Researcher: An isoleucine flanked by a proline and a leucine marks the site on our target, a 3-hydroxymyristoyl/3-hydroxydecanoyl-(acyl carrier protein) dehydratase from Methylocaldum.

The target sequence is: MTTKSHLVSAEQPVFAGHFPGNPILPGVLLLAFARRTLTETYGYPCRIRRIVRQKFLAPVLPSQTVQVECVPTGSDRLPTEVACRFVNQDGVLVAKADFVVEFSS

The starting nanobody, numbered sequentially rather than by an antibody scheme, is: QVQLQESGGGVVGPGGSLRLACAFSGRTDDDMVIAWFRQTPGEERDFVAAIYLSIGKASYGDFVEGRFTITRDNAKNTVNLQMNFLKPEDTADYYCAAFILDREDNIYIYWGQGTQVTVSS

Predicted starting complex, target first:
């Protein structure tokens, strides 16, 4: 199991064109957080190759902190699939996603 | 550095169909999301549909109710929005947008110029 916290920076360039109800932004942010978490955990650049499933349960807002918890499937060295949970600073589960991943060594 | 060009807008009667296209260029092999939004005068832009280019996953706004389909044309750098069973309330300017995640995890949005869809009663 790997765990890393990420700030939803209010300085993200996409927020300069912000509009209410943008459902794409949470998905892209969570992909970025998962990729960063896996890269830092395993020490090699990580690529998300496929989203096996993804469920959004609560909003992801600027200035929040998101903790990413990833559980690998199979080998402990460099997994090919991970199950991820995304929890905000208030302990609310905001999303779940299963990814097919690839590491560059 | 992504360039977007919409086409396919026009005037149609209620219950009719239109096919919008968004041609994109500039970056290739990106983890991009191509999306359609619409805007009526005095309102914020509403999400219509999106497709994650690298994985082919599509999502839709609630008001679509199965009437629209977003697809990627694998032969071209083009994303299409097939709109069926159009209603007068679908009248709006439709914008193509690209969401790009760079290697520093910054998220950028690029907008097209828009294409008008009018459903006249």
């Amino acid at each position: 199991m790997t765990t890393k916290s990420h700030l939803v920076s209010a300085e993200q360039p996409v927020f300069a064109g912000h509009f209410p109800g943008n459902p794409i932004l949470p998905g892209v942010l969570l992909l970025a957080f998962a990729r960063r978490t896996l890269t830092e955990t395993y020490g090699y650049p990580c690529r998300i190759r496929r989203i096996v499933r993804q469920k959004f349960l609560a909003p992801v807002l600027p200035s929040q902190t998101v903790q990413v918890e990833c559980v690998p499937t199979g080998s402990d060295r460099l997994p090919t699939e991970v199950a991820c949970r995304f929890v905000n600073q208030d302990g609310v589960l905001v999303a779940k996603a299963d990814f097919v991943v690839e590491f560059s060594s | 550095q992504v360039q977007l060009q919409e086409s396919g807008g026009g005037v149609v009667g209620p219950g009719g169909s239109l096919r919008l296209a968004c041609a994109f260029s500039g970056r290739t092999d990106d983890d991009m999301v191509i999306a359609w939004f619409r805007q009526t005068p005095g309102e914020e832009r509403d999400f219509v549909a999106a497709i994650y280019l690298s994985i082919g996953k599509a999502s839709y706004g609630d008001f679509v109710e199965g009437r629209f389909t977003i697809t990627r044309d694998n032969a071209k750098n083009t994303v299409n929005l097939q709109m069926n069973f159009l209603k007068p309330e679908d009248t709006a300017d439709y914008y193509c947008a690209a969401f790009i995640l760079d290697r520093e995890d910054n998220i950028y949005i690029y907008w097209g110029q828009g294409t008008q869809v009018t459903v006249s009663s």

Modeller: Every structure and binding effect here is computed, not measured. The starting nanobody has no reliable modelled placement on the target.

Researcher: What does D to Y at position 31, in CDR1, do?

Modeller: It is predicted to stabilize the complex, and this variant becomes the template, the best design so far. The nanobody now settles, with its Y31 against target L31, R35 and I48, hydrogen-bonding to the I48 backbone. A large ring with a polar tip seems to suit this partly greasy patch.

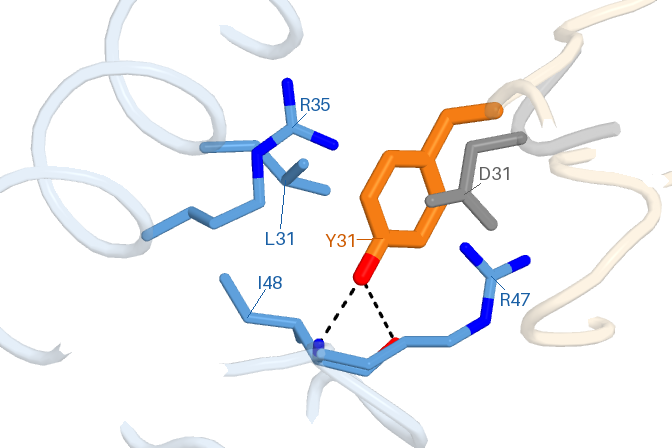
D to Y at position 31 near target L31, R35 and I48, with the old side chain gray, the new orange and target residues blue. The close-ups each come from a single predicted structure, whose polar contacts are dashed; only those that persist from model to model count as bonds in the text.

Researcher: And A to Y at position 50, in CDR2?

Modeller: The modelled interaction gets much weaker, so alanine stays. It touched target I24, whereas with tyrosine the nanobody has no dependable placement. The ring may not fit in this template.

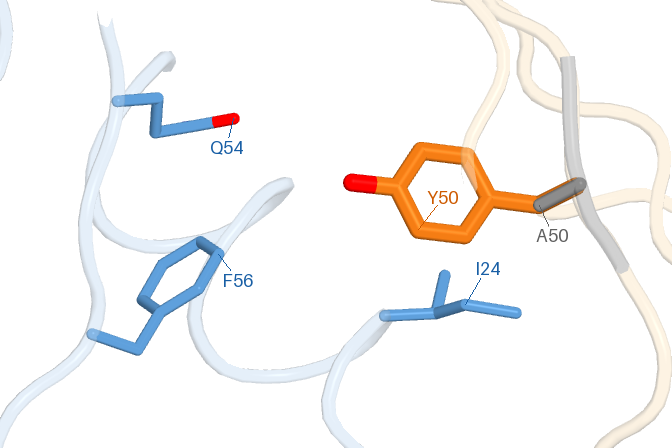
A to Y at position 50, with target I24, Q54 and F56.

Researcher: I to V at position 107, in CDR3?

Modeller: It ranks about the same, and isoleucine stays. Valine keeps the backbone hydrogen bond to target Q12 and contacts with V14, V28 and L29. It adds a backbone bond to V14 but loses L25, and binder R45 leaves target F19, so gains and losses may cancel.

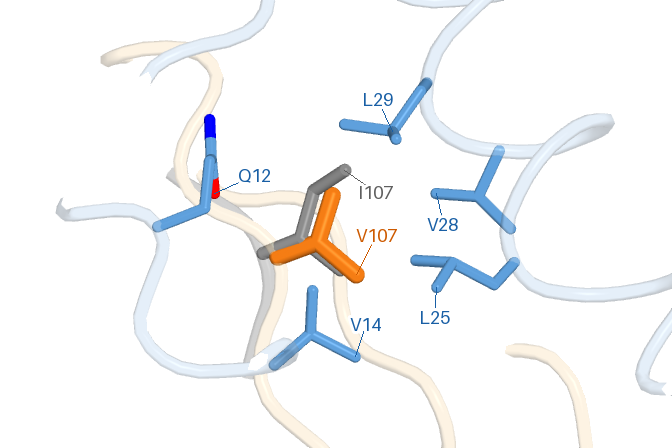
I to V at position 107, with target Q12, V14, L25, V28 and L29.

Researcher: N to T at position 106?

Modeller: Predicted binding hardly changes, and the template stands. Asparagine only grazes target Q12, while threonine rests against P13, apparently to little benefit.

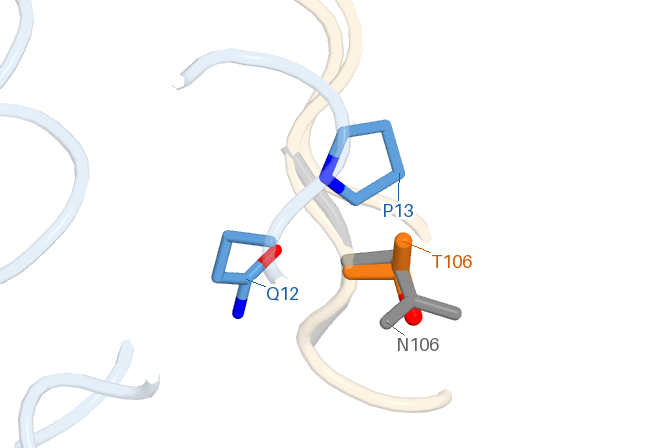
N to T at position 106, with target Q12 and P13.

Researcher: S to Y at position 59, in CDR2?

Modeller: This variant ranks worse and is dropped. Serine brushes target I24, and tyrosine instead hydrogen-bonds to Q54. However, binder E44 loses target P20 and binder K57 loses I51, which may outweigh the new bond.

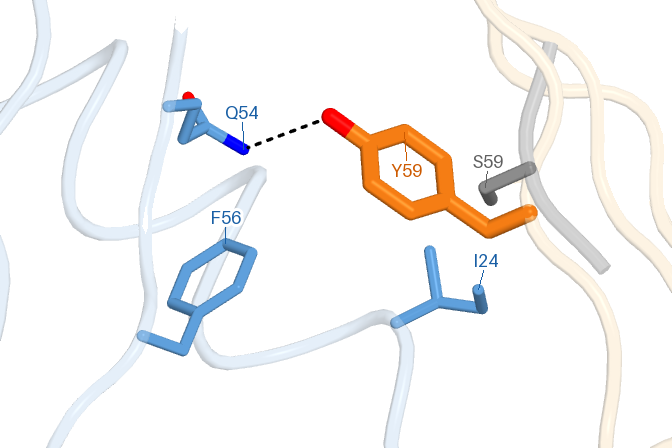
S to Y at position 59, with target I24, Q54 and F56.

Researcher: F to Y at position 99, in CDR3?

Modeller: The modelled interaction gets stronger, and the mutation joins the template. Phenylalanine lay against target N22 and I24. Tyrosine keeps I24, adds V14 and L25, and hydrogen-bonds to N22, though binder E44 loses P20. The hydroxyl probably gives the target's amide a partner while the ring covers hydrophobic neighbours.

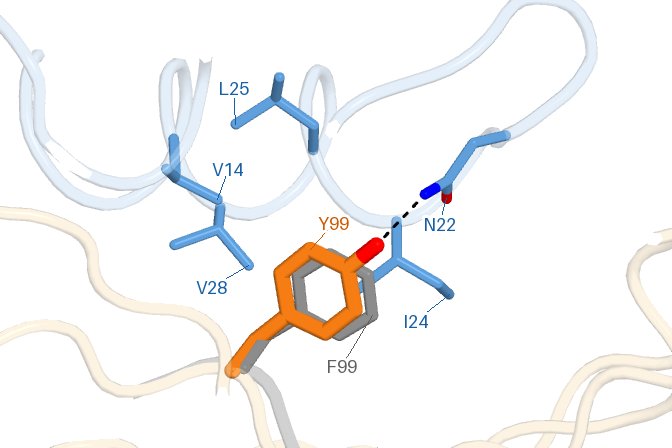
F to Y at position 99, with target V14, N22, I24 and L25.

Researcher: I to L at position 109?

Modeller: By the model, this variant is more likely to bind, so leucine is carried forward. Both side chains touch target V14, leaving the gain unexplained by contacts.

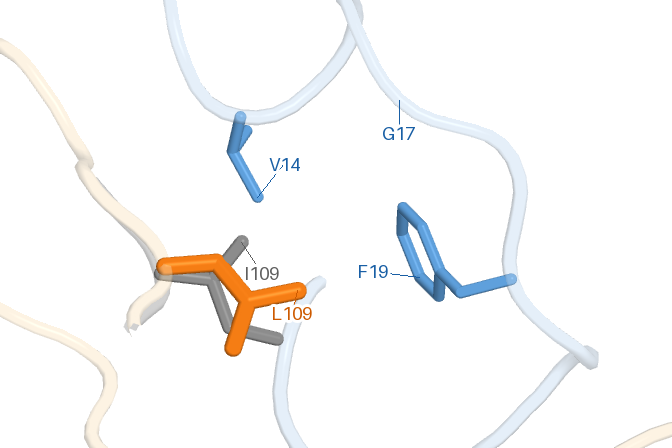
I to L at position 109, with target V14, G17 and F19.

Researcher: Y to W at position 108?

Modeller: The ranking is essentially level, and tyrosine remains. Either ring sits against target P13, and the larger one finds no further partner.

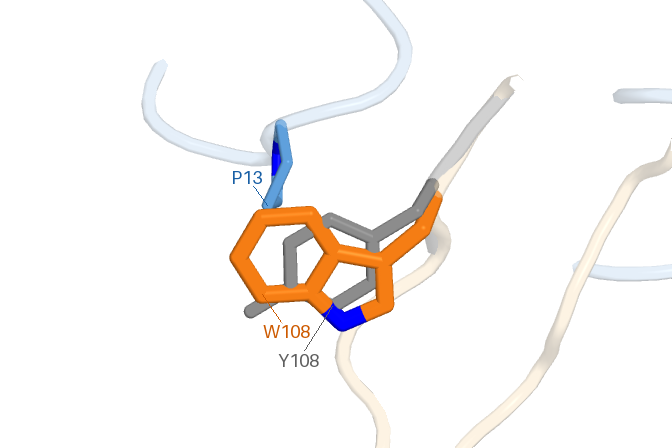
Y to W at position 108, with target P13.

Researcher: What about A to Y at position 50 together with K to H at position 57?

Modeller: The pair is predicted to stabilize the complex, and both enter the template. Where alanine touched only target I24, Y50 also covers P23 and hydrogen-bonds to Q54. H57 meets target I51, as lysine did. Binder F37 gains I24, Y52 gains V28, and I55 trades I51 for R49, while L101 and D102 lose R35.

Tyrosine alone ranked far worse earlier, so histidine may help accommodate it. But positions 99 and 109 have also changed since, and neither mutation can take sole credit.

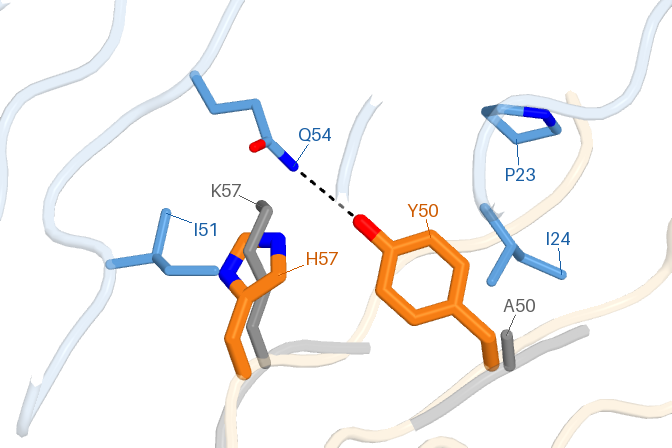
A to Y at position 50 and K to H at position 57, with target P23, I24, I51 and Q54.

Researcher: I to V at position 55, in CDR2?

Modeller: It ranks far worse, so isoleucine stays. Valine keeps the contacts with target strand residues R49 and R50 and adds I51. That does not explain the drop, though a shorter side chain may fit less snugly.

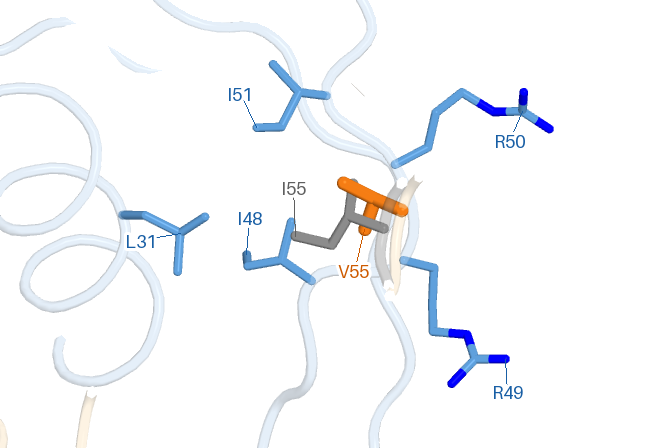
I to V at position 55, with target R49, R50 and I51.

Researcher: I to Y at position 55?

Modeller: The modelled interaction gets much weaker, and the template is unchanged. Tyrosine also adds target I51 to R49 and R50, but binder Y50 loses its bond to Q54, Y52 loses V28 and H57 loses I51. Binder L101 and D102 regain R35. The ring may displace CDR2, suggesting that this spot needs a particular shape.

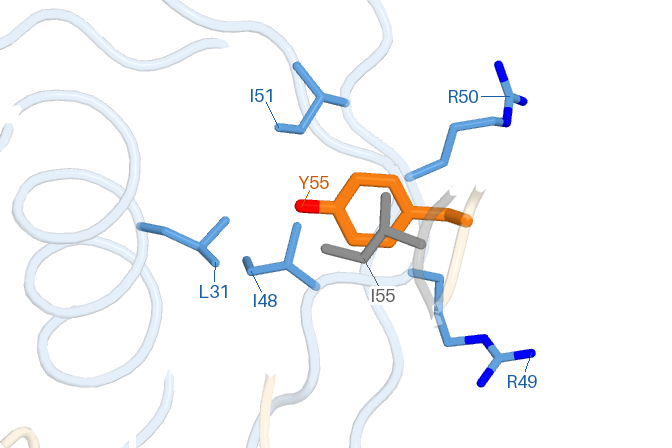
I to Y at position 55, with target R49, R50 and I51.

Researcher: N to S at position 106?

Modeller: There is no appreciable predicted change, and asparagine stays. In this template it rests against target P13, as serine does. Small polar residues seem interchangeable here.

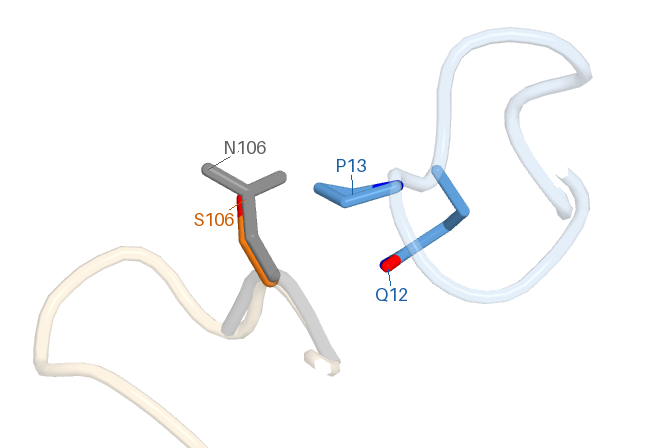
N to S at position 106, with target Q12 and P13.

Researcher: Y to F at position 50?

Modeller: This is predicted to destabilize the complex severely, so tyrosine is kept. Phenylalanine retains target I24 but loses P23 and the Q54 hydrogen bond, while binder Y52 gains a bond to the G27 backbone. Only the hydroxyl is removed, which suggests that it helps position the ring.

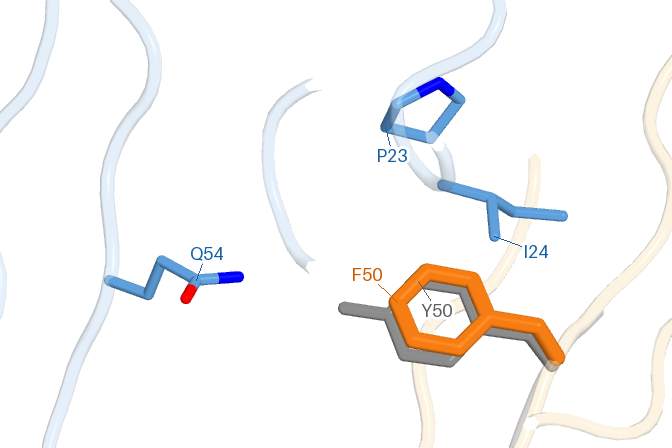
Y to F at position 50, with target P23, I24 and Q54.

Researcher: Y to I at position 31 with I to W at position 55?

Modeller: The model makes this variant far less likely to bind, and neither mutation is kept. Isoleucine holds none of tyrosine's contacts, while tryptophan adds target I51 to R49 and R50. Binder D30 loses its salt bridge to R47, Y50 loses its Q54 bond and Y52 loses V28. New contacts from binder M32, L101 and D102 apparently cannot compensate. Either mutation could be responsible.

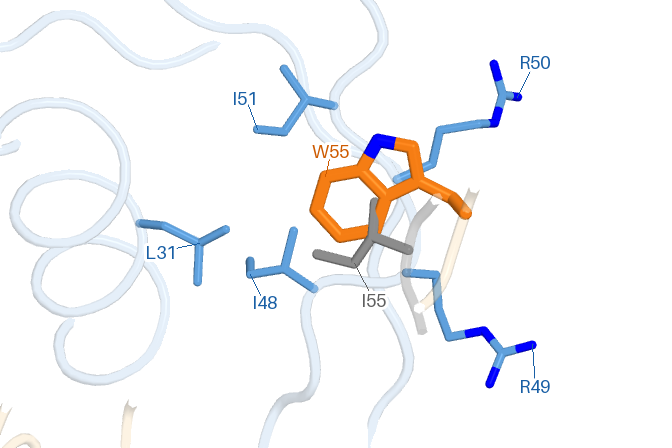
I to W at position 55, one of this variant's two mutations, with target R49, R50 and I51.

Researcher: Y to T at position 50?

Modeller: It ranks worse, leaving the template as it is. Threonine keeps target I24 but loses P23 and Q54, its hydroxyl presumably too close to the backbone to reach. Binder V33 loses I24 and Y52 loses V28, while I55 gains I48, and L101 and D102 regain R35.

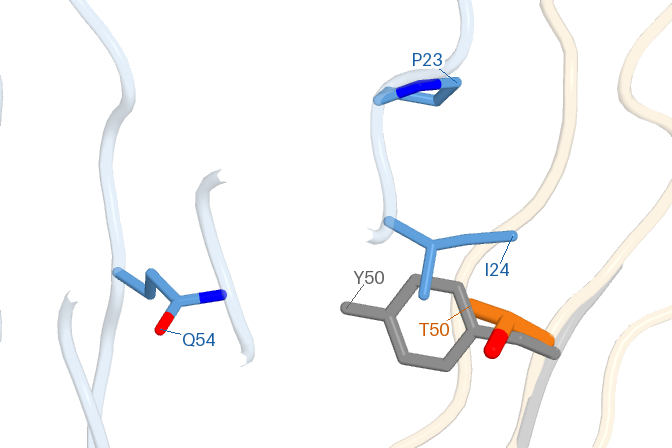
Y to T at position 50, with target P23, I24 and Q54.

Researcher: Y to W at position 50?

Modeller: The modelled interaction gets weaker, and tyrosine stays. Tryptophan touches target I24 and G27, missing P23 and Q54. Binder V33 takes over V28 from Y52, which bonds to the G27 backbone. All three replacements lose P23 and the Q54 bond, a plausible shared cause, though the contacts do not show why phenylalanine fares worst.

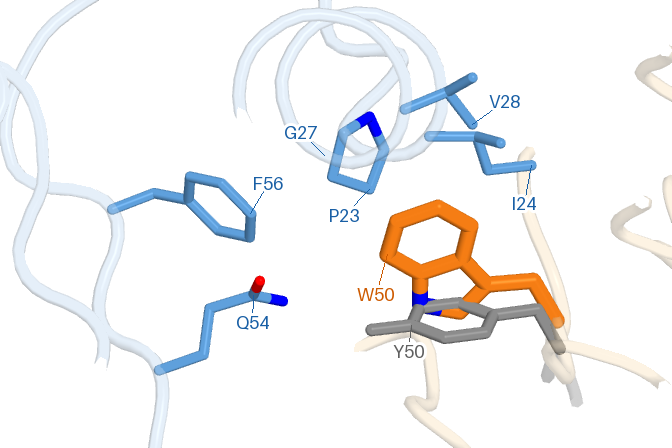
Y to W at position 50, with target P23, I24, G27 and Q54.

Researcher: Y to G at position 31?

Modeller: A large destabilization is predicted, so the mutation is dropped. Glycine gives up target L31, R35 and I48, including the backbone hydrogen bond. With no other contact lost, tyrosine itself looks like an anchor.

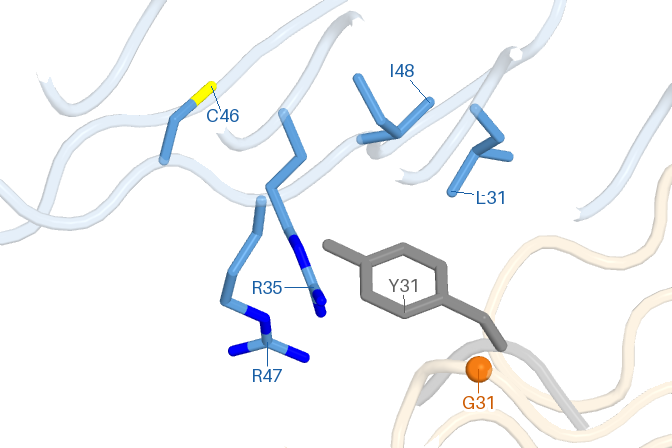
Y to G at position 31, with target L31, R35 and I48.

Researcher: D to E at position 30 with Y to F at position 31?

Modeller: The variant ranks far worse, and the template holds. Glutamate keeps the charge but not the salt bridge to target R47. Phenylalanine cannot hydrogen-bond to I48 and only skims target L31. Binder Y50 also loses its Q54 bond, though I55 gains I51 and L101 gains R35. Side-chain length and the hydroxyl may both matter, but the pair does not separate them.

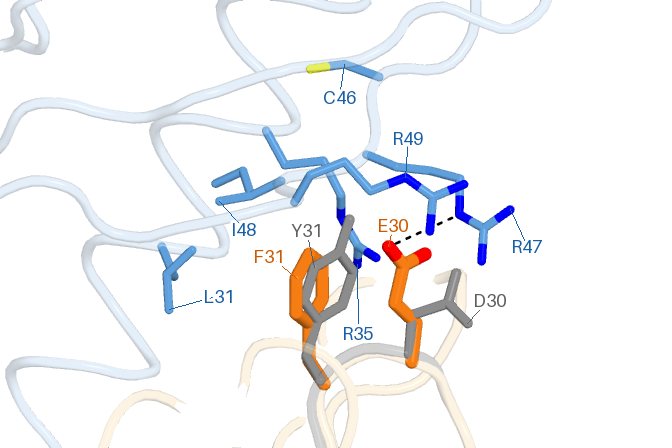
D to E at position 30 and Y to F at position 31, with target L31, R35, R47 and I48.

Researcher: Which design is best overall?

Modeller: The one carrying Y31, Y50, H57, Y99 and L109. It ranks far better than the start, with a confidently predicted interface.

Its sequence is: QVQLQESGGGVVGPGGSLRLACAFSGRTDDYMVIAWFRQTPGEERDFVAYIYLSIGHASYGDFVEGRFTITRDNAKNTVNLQMNFLKPEDTADYYCAAYILDREDNIYLYWGQGTQVTVSS

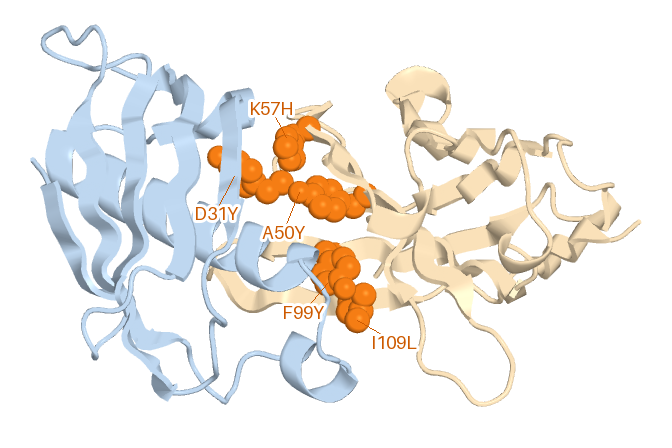
The final complex, with the target pale blue, the binder pale orange and side chains that differ from the start as orange spheres.

Researcher: What does this target want from a binder?

Modeller: The predictions favor hydrophobic cover with well-placed hydrogen bonds. Binder tyrosines at 31, 50 and 99 supply both, bonding to the target's I48 backbone, Q54 and N22 respectively, although Y50 is favored only in the later template with H57. Binder V33, A35, F37 and F47 help surround target I24, and binder D30 and D105 pair with target arginines.

The model prefers isoleucine at binder position 55 and leucine at 109, and tolerates conservative mutations at 106 to 108. It disfavors replacing Y31 or Y50, shrinking or enlarging I55, and adding a tyrosine at 59, whose new hydrogen bond comes with lost contacts elsewhere.